# Side-chain swaps in a minibinder against a TPP-binding domain protein

The target is thiamine pyrophosphate enzyme TPP-binding domain-containing protein.

Target sequence: MKRAATVDRVADALEPGWLVVACNGMIGRELYTQADAPTRFYMIGSMGLASSIGLGLALVQPSKTVVVFDGDGNVLMNMGTLGSVAAAGVTNFYHVVFDNAAHGSTGDQRTISDSVPLEEVARAAGYRRALRVKGSEGLDAALATFFVDPGPAMLLVEVERGNQPGIGRVEPEPPELTARFRSAAMKSG

Starting minibinder: MITKEKREKLAELIREAAEELGFKAKFLPQAGLALYFLEFGTEDDAAEIQRLVEEIVAEEIEENGYQ

Modelled complex:
């Protein structure tokens, strides 16, 4: 599956009111273009921090479900957060990783396994559940229960490399994004 | 630009979060990062925000004896 289609399919499984922090770059742009909502926050230039912010949100908003959309590169830049998430025991934290290592070039004699199996790392760090899925049937089967059981949990989805045409930029300016997200995330006065 | 006013507001938010988190106060840096994000957004450099949060958390620990 292409990454944009996978992002869209996962977004369809989200309930209204769930908070989403999307990593910078194409994953955030794909979520914005295909399934924007006030509860979805798109990182700008802060590679590797989406999961740290998601952990913080899960801690300060324990009654809210927090979903982080990450790339494999983003997780690799901040592996220490996996341990922090697990140790915090945040049952309202779900980590969706779009991993393009599975469709990478397999040139002559080169190993295609130079990527870290991030779902195994998350399980070893102490995530309650961690799974790797491939293809639309595998994704649909996983999504049937992934958000039902408590976190911290990782769903790693193998995606095909390449950008879909027609994916625009995240258009609201940063202060506008923050104001709408804050309003949707926090109601205390 | 991280102003003195932003720093003071963040310190207030972190102090309040420390009281709410209890045994989870060791995760104040992550909570502080989220609180900055919710209050001020992403216009500032993330590495600068992280250092600021860490400084404020360290000051709270020193003043109040958190572990």
């Amino acid at each position: 599956m292409k990454r944009a289609a996978t992002v869209d399919r996962v977004a369809d499984a989200l309930e209204p009111g769930w908070l989403v922090v999307a990593c910078n770059g194409m994953i955030g742009r794909e979520l914005y273009t295909q399934a924007d909502a006030p509860t979805r926050f798109y990182m700008i230039g802060s590679m590797g921090l989406a999961s740290s912010i998601g952990l913080g949100l899960a801690l300060v908003q324990p009654s809210k479900t927090v979903v982080v959309f990450d790339g494999d590169g983003n997780v690799l830049m901040n592996m220490g957060t996996l341990g922090s998430v697990a140790a915090a025991g945040v049952t309202n934290f779900y980590h969706v990783v779009f991993d393009n290592a599975a469709h990478g070039s397999t040139g002559d004699q080169r190993t295609i396994s130079d990527s870290v199996p991030l779902e195994e790392v998350a399980r070893a760090a102490g995530y309650r559940r961690a799974l790797r899925v491939k293809g639309s049937e595998g994704l649909d089967a996983a999504l049937a229960t992934f958000f039902v059981d408590p976190g911290p949990a990782m769903l790693l989805v193998e995606v095909e490399r390449g950008n879909q045409p027609g994916i625009g930029r995240v258009e609201p300016e940063p202060p506008e994004l923050t104001a709408r997200f804050r309003s949707a995330a926090m109601k205390s006065g | 630009m991280i102003t003195k006013e932003k720093r003071e507001k963040l310190a207030e938010l972190i102090r309040e979060a420390a009281e709410e988190l209890g045994f989870k106060a060791k995760f104040l840096p992550q909570a502080g990062l989220a609180l900055y994000f919710l209050e001020f957004g992403t216009e500032d450099d993330a590495a600068e925000i992280q250092r600021l949060v860490e400084e404020i958390v360290a000051e709270e620990i020193e003043e109040n004896g958190y572990q």

Every structure and outcome here is computed rather than measured.

## Round 1: F to D at position 37, F to L at position 40

Swapping F to D at position 37 and F to L at position 40 probably leaves the binder holding the target far less tightly. Binder F37 rests against target F41 and I53, while binder F40 only grazes target T178. The variant cannot be placed reliably. A charge on that nonpolar patch is a plausible cause, though neither swap is tested alone. The starting design remains the incumbent.

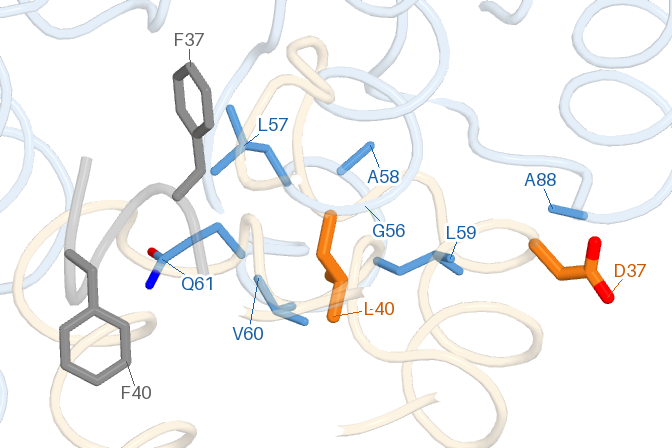
The swaps at 37 and 40, overlaid on the earlier pose, with old side chains gray, new ones orange and target residues, including L57, L59 and V60, blue. Dashes in these pictures mark polar contacts in a single prediction; the text goes by what most predictions agree on, which may be fewer bonds.

## Round 2: L to Y at position 38, A to M at position 46

The predicted effect of L to Y at position 38 with A to M at position 46 is to reduce binding. Binder L38 meets target L57 and F181, and binder A46 meets target S46. Both replacements are larger and may crowd these sites, but the variant's placement is too uncertain to tell.

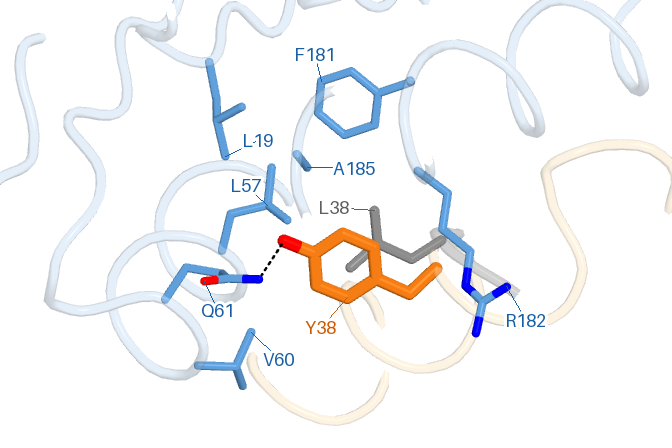
L to Y at position 38, with target L57, F181 and R182.

## Round 3: Q to F at position 30

With Q to F at position 30, binding is expected to increase greatly. In the binder's second helix, Q30 touches only target L55, whereas F30 also reaches target S52 and S84. The broad, nonpolar ring likely covers this helical surface better than a flexible amide does. This variant becomes the incumbent.

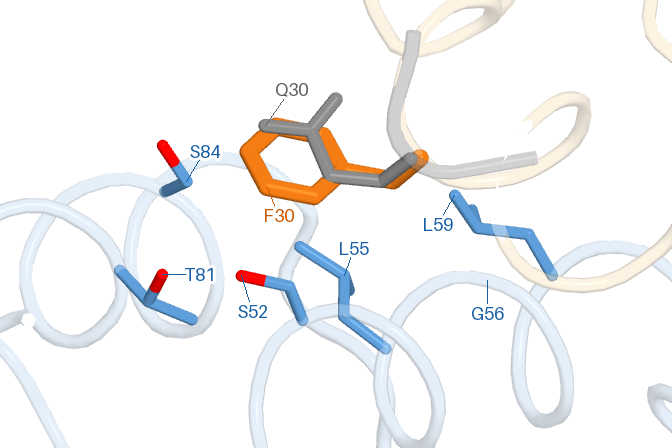
Q to F at position 30, with target S52, L55 and S84.

## Round 4: F to M at position 30

The variant with F to M at position 30 is predicted to lose much of its affinity. Methionine keeps target S52 and L55 but misses S84. Nonpolar character alone seems insufficient here, and the ring's shape and reach probably matter. Binder F30 stays.

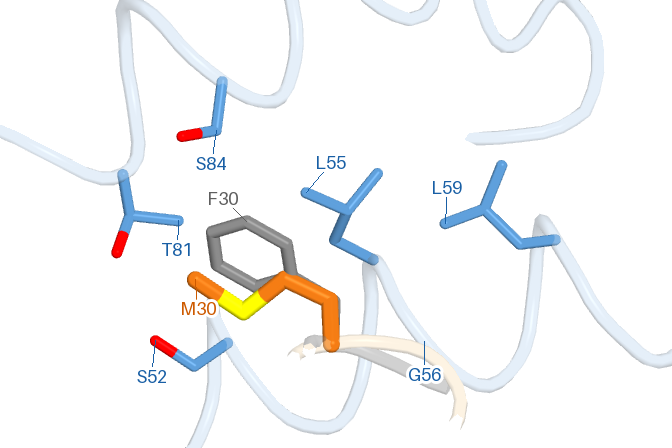
F to M at position 30, with target S52, L55 and S84.

## Round 5: K to Y at position 24, L to Y at position 33

Modeling suggests that K to Y at position 24 with L to Y at position 33 costs a great deal of affinity. In the incumbent, loop residue K24 merely brushes target L59, while L33 sits against target S52 and I53. Tyrosine may be too bulky at 33, but no dependable complex emerges to show which swap is responsible.

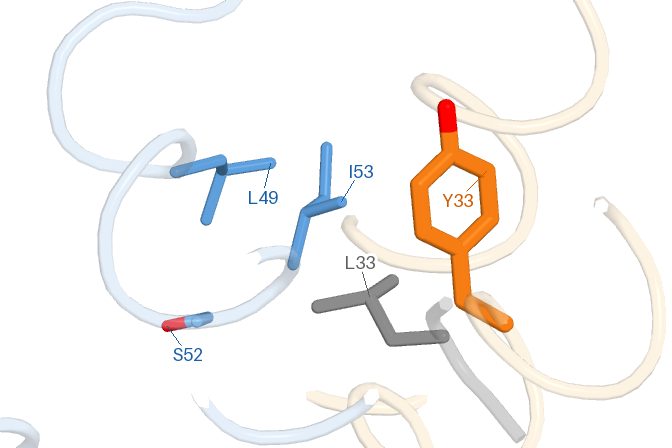
L to Y at position 33, with target L49, S52 and I53.

## Round 6: E to R at position 39

Swapping E to R at position 39 probably loosens binding. The salt bridge from binder E39 to target R182 gives way to a backbone hydrogen bond, and binder L21 and Q50 lose target L59 and L49, respectively. Replacing an attractive pair with two positive charges could explain the decline.

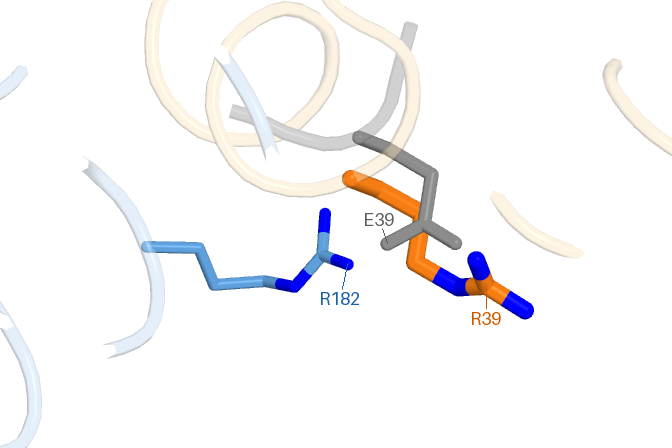
E to R at position 39, with target R182.

## Round 7: F to P at position 30, A to L at position 46

What F to P at position 30 and A to L at position 46 do to predicted binding is reduce it sharply. Binder P30 touches target L55 and L59 but gives up S52 and S84. Binder L46 keeps target S46 and adds L49. Losing the aromatic ring and putting proline in a helix likely outweigh that addition.

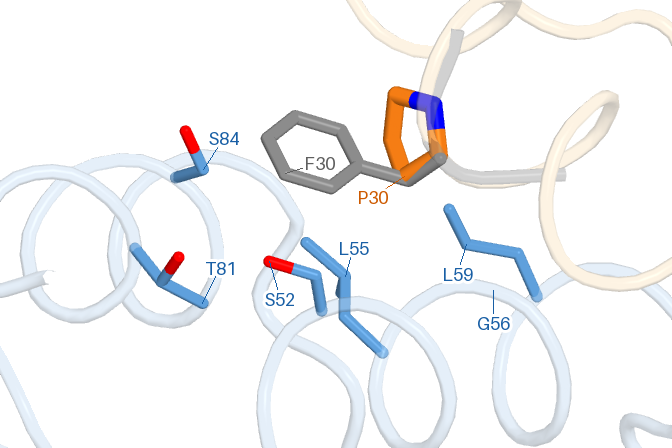
F to P at position 30, with target S52, L55, L59 and S84.

## Round 8: F to S at position 30, A to I at position 34

After F to S at position 30 and A to I at position 34, binding is expected to fall steeply. The variant has no trustworthy placement. Serine is probably too small to replace the ring, and branched isoleucine may not fit where binder A34 lies against target G56 and L57.

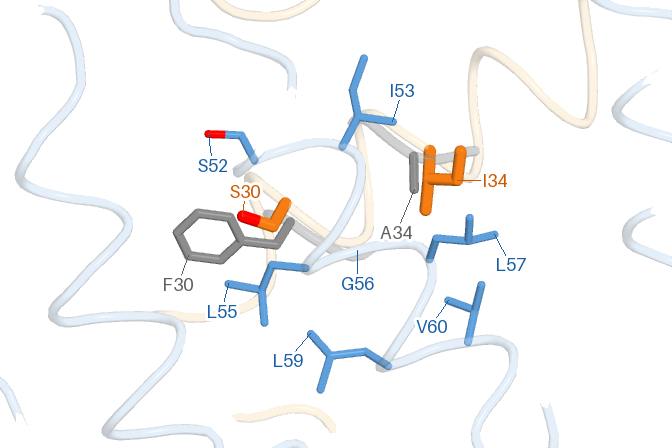
The swaps at 30 and 34, with target S52, L55, G56 and L57.

## Round 9: F to W at position 27, L to S at position 38

The variant with F to W at position 27 and L to S at position 38 is predicted to lose affinity heavily. The incumbent's F27 covers target A87 and A88, and its L38 contacts target L57, F181 and R182. Serine could leave a gap and tryptophan could crowd the alanines, but the modeled complex is too uncertain to confirm either.

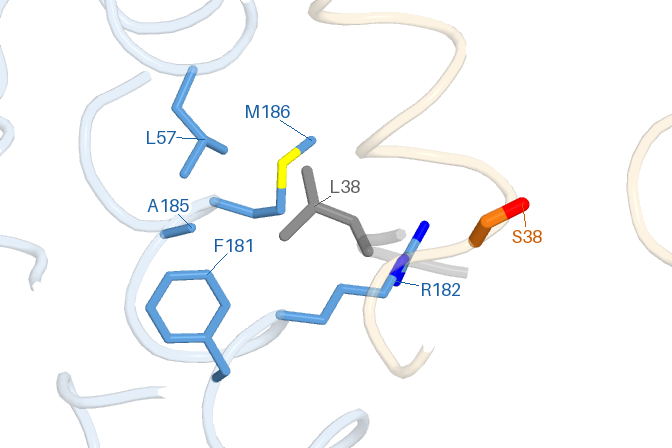
L to S at position 38, overlaid on the earlier pose, with target L57, F181 and R182.

## Round 10: A to L at position 31, E to L at position 43

Modeling suggests a large affinity loss upon A to L at position 31 and E to L at position 43. Binder A31 skims target G56 and V60, whereas L31 presses on V60. Binder residue 43 trades faint contact with target P174 and P175 for faint contact with I53, and binder L21 loses target L59. The binder may have shifted, but these contacts do not clearly explain so large a loss.

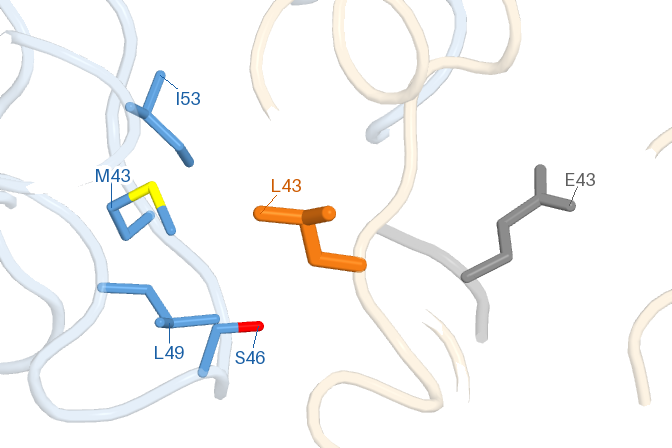
E to L at position 43, with the old binder overlaid on the new pose, beside target M43, S46, L49 and I53.

## Round 11: A to R at position 34

Swapping A to R at position 34 probably leaves binding far weaker. Arginine keeps target G56 and L57, adds V60 and hydrogen-bonds to Q61. Binder F37 gains target S46 and L49, but binder L33 loses target S52 and I53, and binder L21 loses target L59. The long side chain seems to unseat the helix, despite the new contacts.

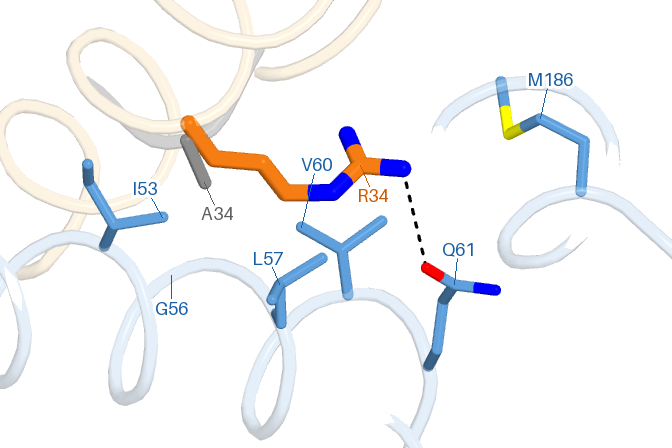
A to R at position 34, with target G56, L57, V60 and Q61.

## Round 12: F to N at position 27, L to Q at position 33

The computed effect of F to N at position 27 with L to Q at position 33 is to reduce binding. Binder N27 touches target L59 instead of A87 and A88, and binder Q33 makes no lasting contact. Binder L21 moves to target V60, binder F23 reaches target L59 and V60, and binder Q50 loses target L49. The amides likely substitute poorly for nonpolar packing.

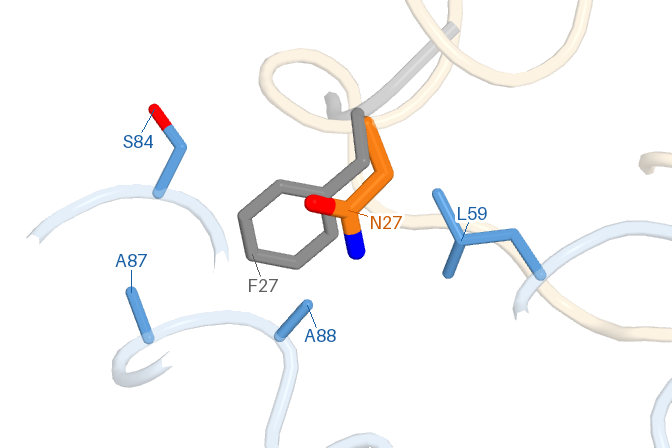
F to N at position 27, with target L59, A87 and A88.

## Round 13: A to P at position 34

With A to P at position 34, binding is expected to drop far below the incumbent's. Proline still meets target G56 and L57, but binder L33 and Q50 lose target S52 and L49, respectively. Lacking a backbone hydrogen-bond donor, proline probably distorts the helix.

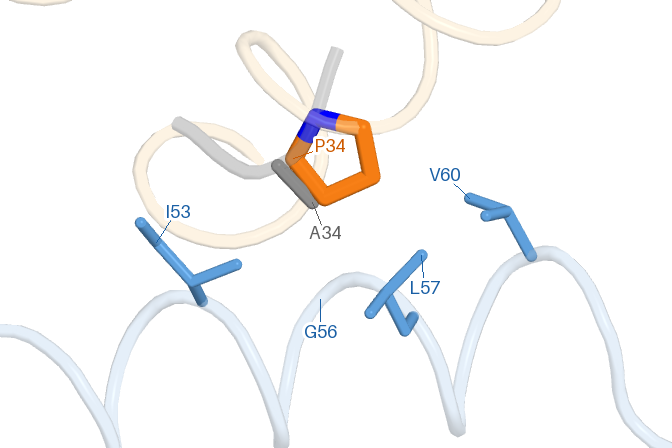
A to P at position 34, with target G56 and L57.

## Round 14: F to M at position 27, F to S at position 30

The variant with F to M at position 27 and F to S at position 30 is predicted to bind far more weakly. Binder M27 keeps target A87 and A88 and adds L59, while binder S30 retains only target L55. Binder L21, F23 and Q50 change contacts as in round 12. The missing ring at 30 is the likelier cause, given round 4.

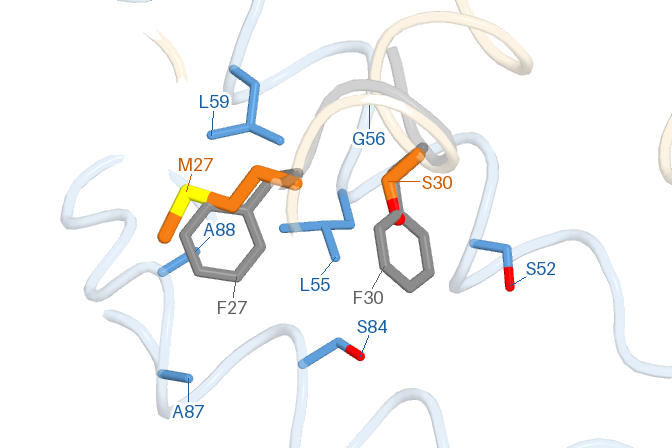
The swaps at 27 and 30, with target L55, L59, S84, A87 and A88.

## Round 15: F to I at position 23, F to Y at position 37

Modeling suggests that the binder gains affinity upon F to I at position 23 and F to Y at position 37. The incumbent's loop residue F23 has no consistent partner, whereas I23 nestles against target L59 and V60. Binder L21 moves from target L59 to V60, and binder Y37 preserves the ring contacts with target F41 and I53. The new nonpolar loop contact may supply the gain, but neither swap is isolated. Both are kept.

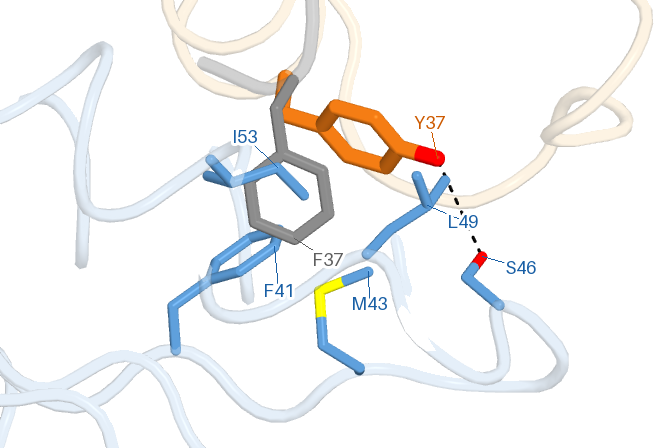
F to Y at position 37, with target F41 and I53.

## The resulting design

The best design overall carries I23, F30 and Y37. Its interface is modeled with confidence, and it is predicted to bind far better than the start.

Final sequence: MITKEKREKLAELIREAAEELGIKAKFLPFAGLALYYLEFGTEDDAAEIQRLVEEIVAEEIEENGYQ

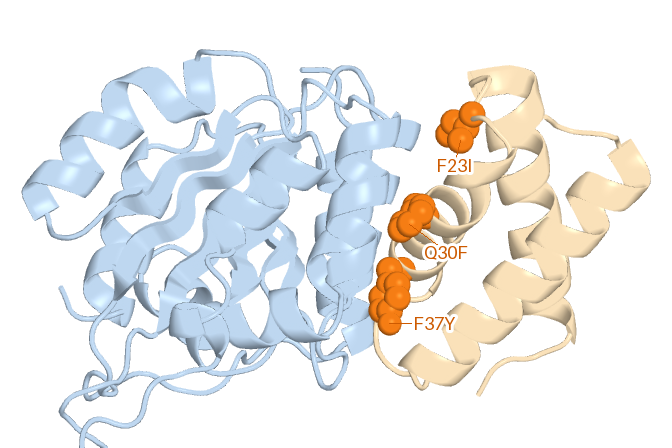
The final complex, with the target pale blue, the binder pale orange and side chains that differ from the start as orange spheres.

## What this target wants

The predictions favor a largely nonpolar face on the binder's second helix. The firmest evidence supports phenylalanine at 30, spanning target S52, L55 and S84, and a small alanine at 34, against target G56 and L57. Glutamate is preferred to arginine at 39, near target R182, although that salt bridge is absent from the final model.

Paired swaps more tentatively support isoleucine at 23 against target L59 and V60, phenylalanine at 27 over target A87 and A88, and an aromatic ring at 37 beside target F41 and I53. They also favor leucines at 33, against target S52 and I53, and at 38, against target L57 and F181.

The predictions disfavor removing the ring at 30, adding bulk at 34, putting proline in the second helix, and trading its nonpolar contacts for charged or small polar side chains.